# An antibody Fv against arsenate reductase

The target was arsenate reductase from Pseudomonadota, possibly a single domain of it.

Target sequence: MLKIYGIRNCDTLKKTLAWFKAHDTEVEFIDYKKQPPDHALASTFVSALGWEQVINKRGTTWRKLDDAIKASINEQSAIQLMLEQPSIIKRPIIQQDDNFWVGYDESLFQSLI

Starting heavy (HC) and light (LC) chain variable domains, each numbered sequentially: VH: EVQLVQSGAEVKKPGSSVKVSCKASGGSISDHAISWVRQAPGQGLEWMGGIIPIDGDTNYAQKFQGRVTITADESTSTAYMELSSLRSEDTAVYYCARGQDKSYGIYIWGQGTLVTVSS VL: NFMLTQPHSVSESPGKTVTISCTRSSGSIQIYGAYWYQQRPGSAPTTVIYRNNERPSGVPDRFSGSIDSSSNSASLTISGLKTEDEADYYCQSLGLSLSAQVFGGGTKLTVL

The two are predicted to dock like this:
Amino acid sequence: MLKIYGIRNCDTLKKTLAWFKAHDTEVEFIDYKKQPPDHALASTFVSALGWEQVINKRGTTWRKLDDAIKASINEQSAIQLMLEQPSIIKRPIIQQDDNFWVGYDESLFQSLI
Amino acid sequence: EVQLVQSGAEVKKPGSSVKVSCKASGGSISDHAISWVRQAPGQGLEWMGGIIPIDGDTNYAQKFQGRVTITADESTSTAYMELSSLRSEDTAVYYCARGQDKSYGIYIWGQGTLVTVSS
Amino acid sequence: NFMLTQPHSVSESPGKTVTISCTRSSGSIQIYGAYWYQQRPGSAPTTVIYRNNERPSGVPDRFSGSIDSSSNSASLTISGLKTEDEADYYCQSLGLSLSAQVFGGGTKLTVL
């Protein structure tokens, strides 16, 4: 069963869940706000995707960071930011078995069903 | 070598306002975070707020929200802090301070301005 | 929100080494950084350590800063203590929010 990670009120996540429902595919939705990632999950996202793909630099959470934090960000600090502020994590993140993807991509979704 | 030079000591009545200036000589303030930090007699350092002038971005500590106004004049390289509705517990030395960049980590300190609020 | 905890006072003899700790209550001090300020009696603070371990120009190399991630603490180490090092020392760490800048309570260093 596919796992979909994100924030329930995000438009892109709503669109993602609607796509799988319209294609008769049952998914497990994991809400960052209700089930924030632990260190093991955040580390797995980073190992699979790279921290630069996982961090959402377009949102208010990133914009509110001190410039020193932004300038020195690396794998270790990205993981810690994900733990402290889950809203910094891109959505959706799609998991099938040990494989992970980021973002809305209908071609990808089609290949997973 | 940048120096921050602050305006002189002030004696104020409760309920009034004070405006302290902080002029950078030998450098710019535009692309640097400017902090205001106060120290009551015998007490530690307390961050009040700051500004990043080029972005027009102001940030205030919750304790001072609504009483403090921080501004900057980039053309004169001068920052200002105004504290309103003064009380006796506002008696302190007020410091301006500058980061190396848009970070609130402090690199350079002004000499301090004593503000005394007496009834 | 977070707190920075420093010892209230430390003392050591001239020529010896002292270490002042600064422990952050939440969030990784490695990420948010540590800054150290020296304040001699009657004077404004001066920065002695910037961003964990950098010395500003003019700060003697006997001043050093370090981070211990396992205890979530920063340390200021002063070797070859001189009587002029007698001062209050404050740590600062950055907040997750730009509005949440925090200083430690300060440590009085006495050089006996």

All structures and binding changes described here were predicted by computation, and none was measured.

## The surroundings of target Asp66

In round 1, predicted affinity after LC p.Leu94Glu stood far below that of the parent sequence, meaning the best design so far. LC Leu94, in CDR-L3, had rested against target Asp66. The variant could not be placed reliably on the target, so its contacts were unknown. A carboxylate beside Asp66 would plausibly be repelled, and would also be costly to withdraw from water. Leucine was retained.

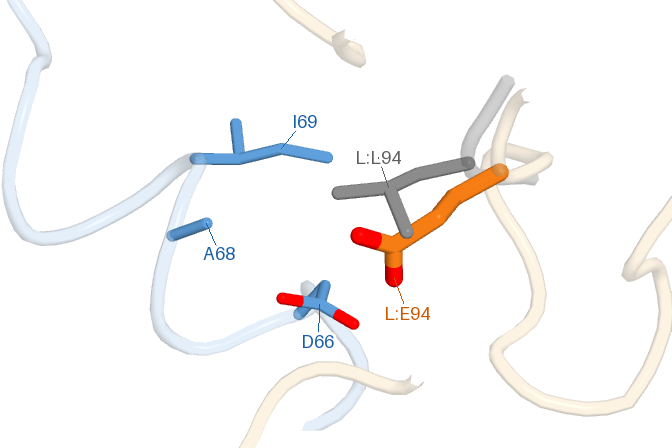
LC p.Leu94Glu is laid onto the parent pose, with the old side chain gray, the new one orange, and target Asp66, Ala68 and Ile69 blue. In every panel, a dashed line is a polar contact in that particular model; the text counts only contacts that most of the models share.

In round 2, after HC p.Ser103Lys/LC p.Ile31His, modelled binding deteriorated sharply. HC Ser103, in CDR-H3, had hydrogen-bonded to target Asp66 and touched Ala68, while LC Ile31, in CDR-L1, had lain against the target's helical Ser77 and Gln80. No dependable structure emerged. Lysine might suit aspartate in charge yet be too long to replace serine's close hydrogen bond, and histidine might fit the helix poorly. Either could have been responsible, and neither was kept.

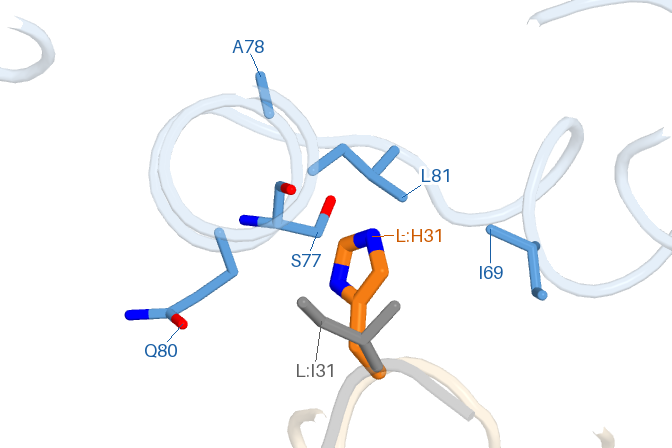
LC p.Ile31His is overlaid on the parent pose near target Ser77, Gln80 and Leu81.

In round 3, the expected effect of HC p.Ser103Trp/LC p.Leu98Asp was to reduce binding greatly. Both original residues had met target Asp66, the serine through its hydrogen bond and the CDR-L3 leucine through packing. The new binding mode was uncertain. Crowding by the indole and repulsion between the aspartates were both reasonable explanations, and the pair was discarded.

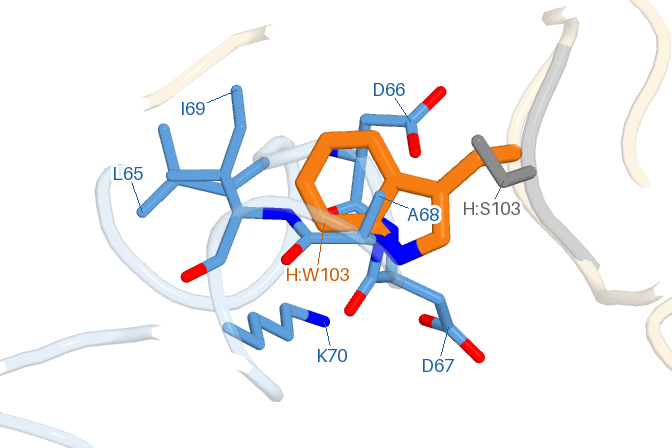
HC p.Ser103Trp is superimposed on the parent pose beside target residues Leu65 to Lys70.

Round 4, HC p.Lys102Asn/LC p.Leu98His, registered a steep decline in computed affinity from the parent sequence. HC Lys102 had lain against target Asp67, and LC Leu98 against target Asp66. Removing a positive charge from this acidic stretch may have been costly, but the variant gave no trustworthy pose, and the histidine's share could not be separated. The parent sequence stood.

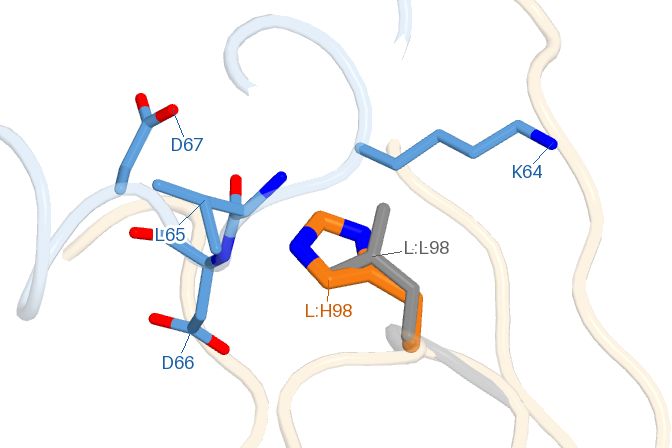
LC p.Leu98His is set on the parent pose alongside target Lys64, Leu65, Asp66 and Asp67.

## Backbone contacts and the interface margin

In round 5, the HC p.Tyr104Leu/LC p.Ser28Asp variant was predicted to be about as good a binder as the parent sequence. HC residue 104 hydrogen-bonded to target Asp66 through its backbone both before and after, which probably explained its tolerance of another side chain. LC Asp28 still touched target Gln80 but lacked the backbone hydrogen bond that serine had made to target Glu84. The substitutions were not carried forward.

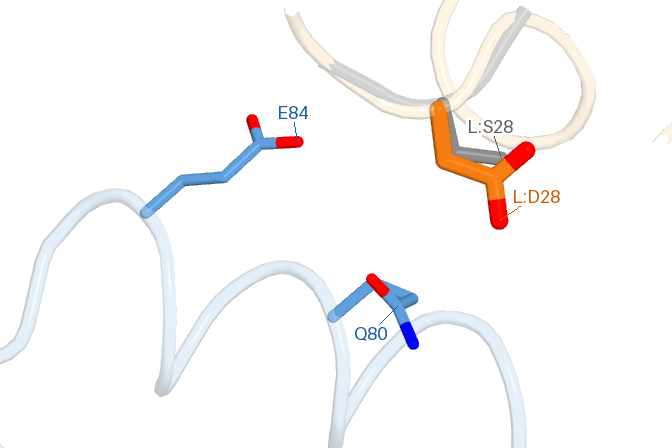
LC p.Ser28Asp is shown with target Gln80 and Glu84.

In the LC p.Ser97Asp variant of round 6, the modelled hold on the target was weaker. This CDR-L3 serine had made no persistent target contact, and the variant's placement was unresolved, so contacts did not explain the loss. Added negative charge on a loop facing target Asp66 was one possible cause, despite the nearby target Lys64. Serine stayed.

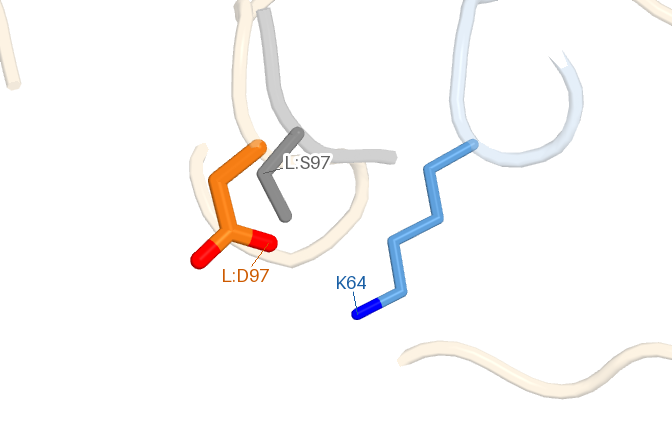
LC p.Ser97Asp is laid onto the parent pose near target Lys64.

## CDR-L3 and the heavy-chain loops

In round 7, predicted affinity after LC p.Leu94Phe/LC p.Leu98Lys stood above that of the parent sequence. LC Phe94 preserved leucine's contact with target Asp66 and extended to Ala68 and Ile69. LC Lys98 also remained against target Asp66, now offering a complementary charge. Elsewhere, LC Leu96 reached target Lys64, while LC Tyr32 stopped packing against target Glu84.

A broader nonpolar surface at LC 94 and a cation at LC 98 were both consistent with the poor results of variants carrying acids there, although neither substitution was tested alone. Both entered the parent sequence.

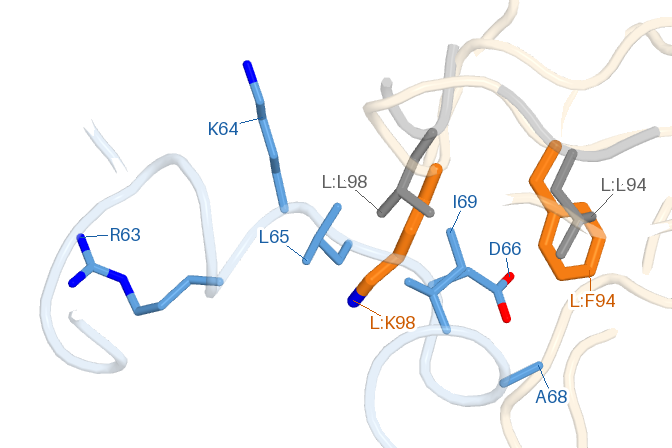
LC p.Leu94Phe/LC p.Leu98Lys is shown with target Arg63 to Asp66, Ala68 and Ile69.

In round 8, after HC p.Asp31Lys/LC p.Leu96Phe, computed binding improved. LC Leu96 had touched target Lys64 and Gln85, whereas phenylalanine lay among target Thr61, Leu65, Leu81 and Gln85, suggesting that the ring filled a partly hydrophobic recess more completely. LC Lys98 gained a hydrogen bond to the backbone of target Arg63, and LC Tyr32 recovered its packing against target Glu84. HC Ser103 and LC Phe94 both lost touch with target Ala68.

HC residue 31, in CDR-H1, had no stable target contact in either form, though its charge reversal could have acted at a distance. The pair was carried forward with the credit undivided.

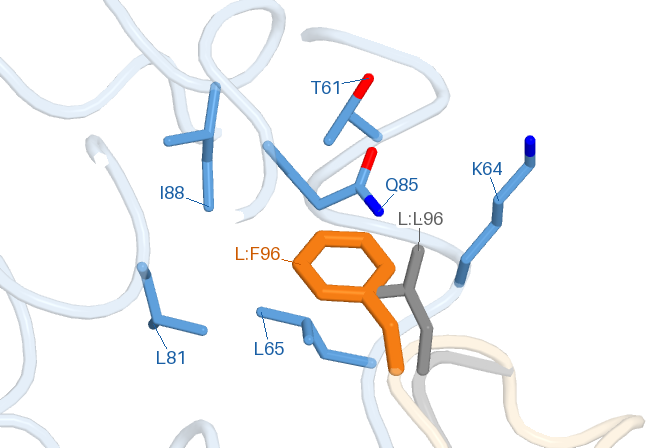
LC p.Leu96Phe is shown among target Thr61, Lys64, Leu65, Leu81, Gln85 and Ile88.

In round 9, the predicted effect of HC p.Tyr107Ala was to improve binding. Neither tyrosine nor alanine at this CDR-H3 position engaged the target steadily, but LC Tyr32 gained contact with target Leu81. Removing a bulky ring may have let neighbouring loops settle differently, although the contacts offered no direct explanation. Alanine joined the parent sequence.

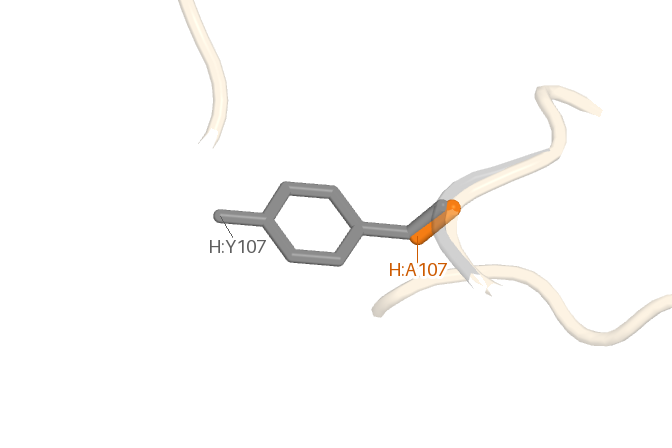
HC p.Tyr107Ala is shown with no target residue close enough to be drawn.

## Target Glu84 and the stretch from Arg63 to Asp67

Round 10, LC p.Tyr32Phe, registered a large decline in predicted affinity from the parent sequence. The CDR-L1 tyrosine had hydrogen-bonded to target Glu84 and packed against Ile69, Leu81 and Glu84. Phenylalanine retained only Ile69.

The disturbance spread: HC Tyr104 lost its backbone bond to target Asp66, LC Phe96 left target Thr61, and LC Ile31 exchanged target Ser77 for Ile69. Contacts gained by LC Ser28 with target Gln80 and Glu84 did not compensate. Since only a hydroxyl had been removed, its bond to Glu84 probably held the ring, and perhaps the wider interface, in position. Tyrosine was retained.

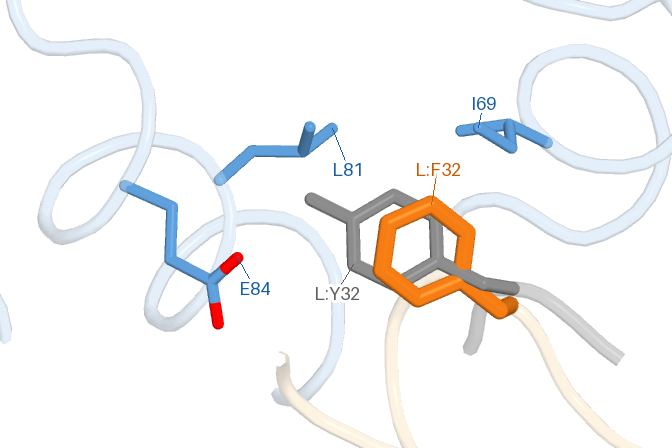
LC p.Tyr32Phe is shown with target Ile69, Leu81 and Glu84.

In round 11, the HC p.Lys102His/LC p.Ser97Trp variant was modelled as a worse binder than the parent sequence. Histidine kept lysine's contact with target Asp67. LC Ser97 by then touched target Lys64, and tryptophan added target Thr61 and Gln85, so wider contact did not ensure a better result. A mostly neutral histidine may have forfeited attraction to Asp67, or the indole may have strained its loop. Neither was adopted.

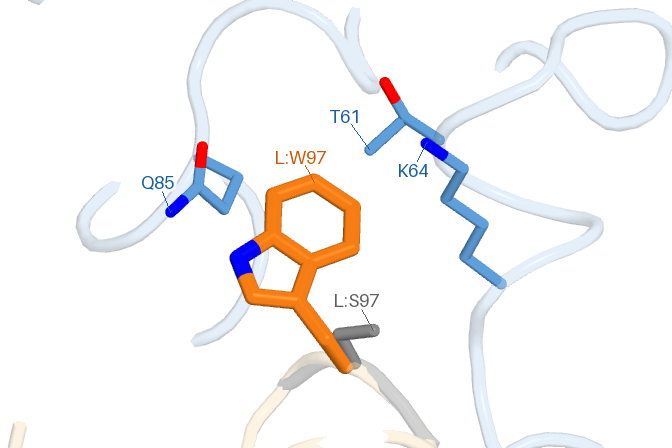
LC p.Ser97Trp is shown beside target Thr61, Lys64 and Gln85.

In the LC p.Lys98Tyr/LC p.Gln101Lys variant of round 12, the computed hold on the target was much weaker. LC Lys98 had lain along target Lys64, Leu65 and Asp66 and hydrogen-bonded to the backbone of Arg63. Tyrosine kept only the packing against Lys64 and an existing backbone-to-backbone bond with it. LC Tyr32 and LC Phe96 also lost target Leu81, which LC Ile31 picked up.

LC residue 101 merely grazed target Asp66 in either form. The loss of lysine at LC 98 therefore seemed the likelier cause, though it was not isolated, and a lysine elsewhere in the loop did not make up for it. The parent sequence was unchanged.

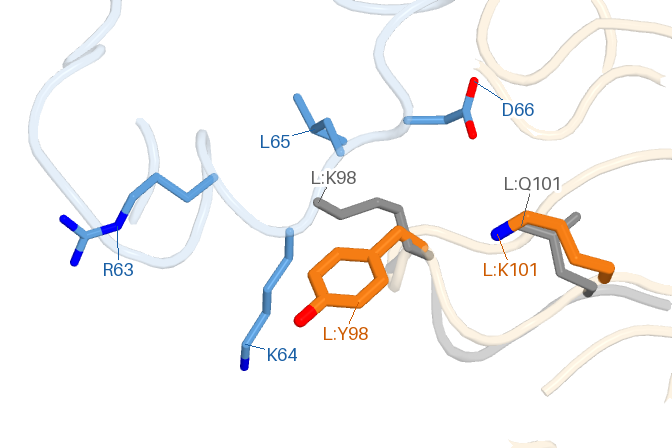
LC p.Lys98Tyr/LC p.Gln101Lys is shown with target Arg63, Lys64, Leu65 and Asp66.

## The helical surfaces at target Leu81 and Ala68

In round 13, expected affinity after LC p.Ile31Leu stood below that of the parent sequence. Leucine preserved the contacts with target Ser77 and Gln80 and added Leu81. LC Ser28 gained packing against target Gln80 and a backbone bond to Glu84, and LC Phe96 reached target Lys64. However, LC Tyr32 lost target Leu81, and LC Lys98 lost its bond to target Arg63. Moving the side-chain branch apparently traded useful interactions for less valuable ones, and isoleucine stayed.

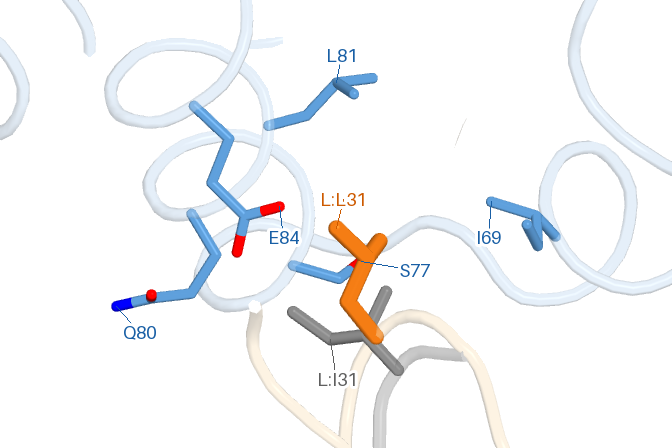
LC p.Ile31Leu is shown near target Ile69, Ser77, Gln80, Leu81 and Glu84.

In round 14, after LC p.Ile31Lys/LC p.Phe96Ile, predicted binding deteriorated severely. LC Ile31 had covered target Ser77 and Gln80, and LC Phe96 had spanned target Thr61, Leu65, Leu81 and Gln85. No reliable arrangement was obtained for the variant. A flexible cation against the helix, a smaller side chain in the recess, or both could have undermined packing. The pair was set aside.

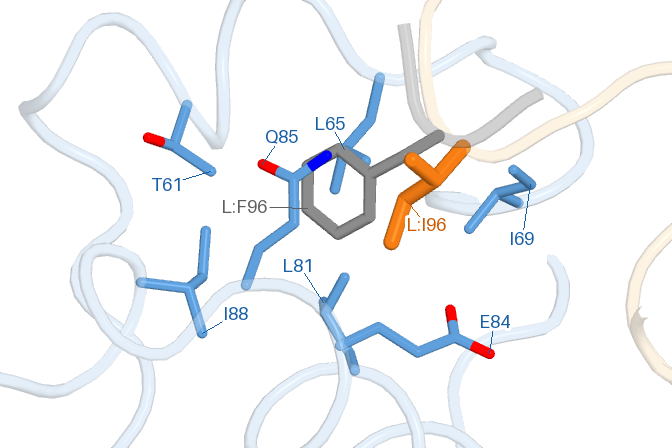
LC p.Phe96Ile is overlaid on the parent pose among target residues including Thr61, Leu65, Leu81 and Gln85.

In round 15, the computed effect of LC p.Arg51Thr was to reduce binding greatly. The CDR-L2 arginine had rested on target Ala68, whereas threonine made no lasting contact. LC Tyr32 lost packing against target Leu81 and Glu84, and LC Ile31 shifted from target Ser77 to Leu81, while LC Ser28 engaged target Gln80 and Glu84. The long arginine may thus have helped to brace the light chain's orientation, and it was retained.

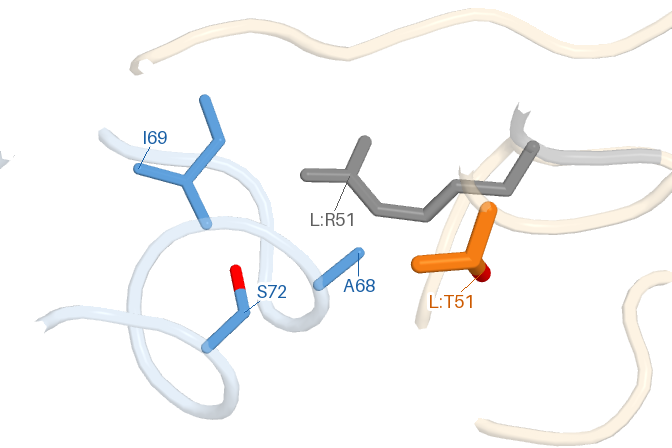
LC p.Arg51Thr is shown with target Ala68, Ile69 and Ser72.

## The interface as a whole

The best design was that of round 9, predicted to bind far better than the start. It carried HC p.Asp31Lys/HC p.Tyr107Ala/LC p.Leu94Phe/LC p.Leu96Phe/LC p.Leu98Lys.

Final sequence: VH: EVQLVQSGAEVKKPGSSVKVSCKASGGSISKHAISWVRQAPGQGLEWMGGIIPIDGDTNYAQKFQGRVTITADESTSTAYMELSSLRSEDTAVYYCARGQDKSYGIAIWGQGTLVTVSS VL: NFMLTQPHSVSESPGKTVTISCTRSSGSIQIYGAYWYQQRPGSAPTTVIYRNNERPSGVPDRFSGSIDSSSNSASLTISGLKTEDEADYYCQSFGFSKSAQVFGGGTKLTVL

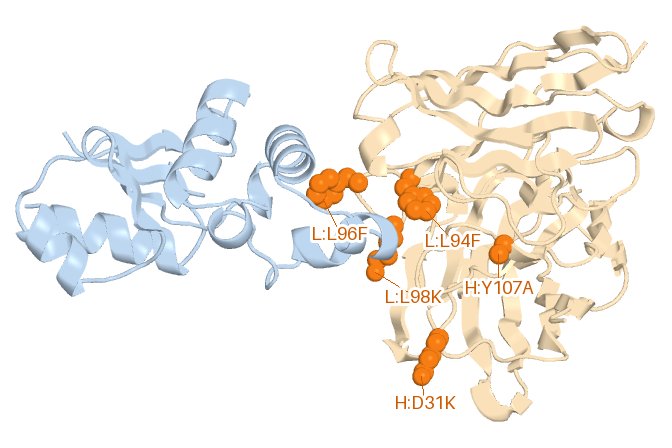
The whole final complex is shown with the target pale blue, the binder pale orange and the side chains that differ from the start as orange spheres.

The predictions favored a binder that gripped the target's Asp66 loop together with the adjoining helices, largely through the light chain. In CDR-L3, they preferred aromatic rings at LC 94, against target Asp66 and Ile69, and at LC 96, against target Leu65 and Leu81. They also preferred lysine at LC 98, lying beside target Asp66 and bonding to the Arg63 backbone. These preferences all came from paired substitutions. Single substitutions supported the hydroxyl-bearing ring of LC Tyr32 at target Glu84, the reach of LC Arg51 toward target Ala68, and the β-branched shape of LC Ile31 against the helix.

On the heavy chain, the favored design kept Lys102 beside target Asp67, with the small polar Ser103 and the backbone of residue 104 bonded to target Asp66. Alanine was preferred to tyrosine at HC 107, away from direct contact.

The predictions disfavored every variant that added an acid to CDR-L3, enlarged HC Ser103 or replaced HC Lys102, although several of these carried a second substitution. They also gave no reward for extra contacts gained at the expense of the interactions of LC Tyr32 and LC Lys98.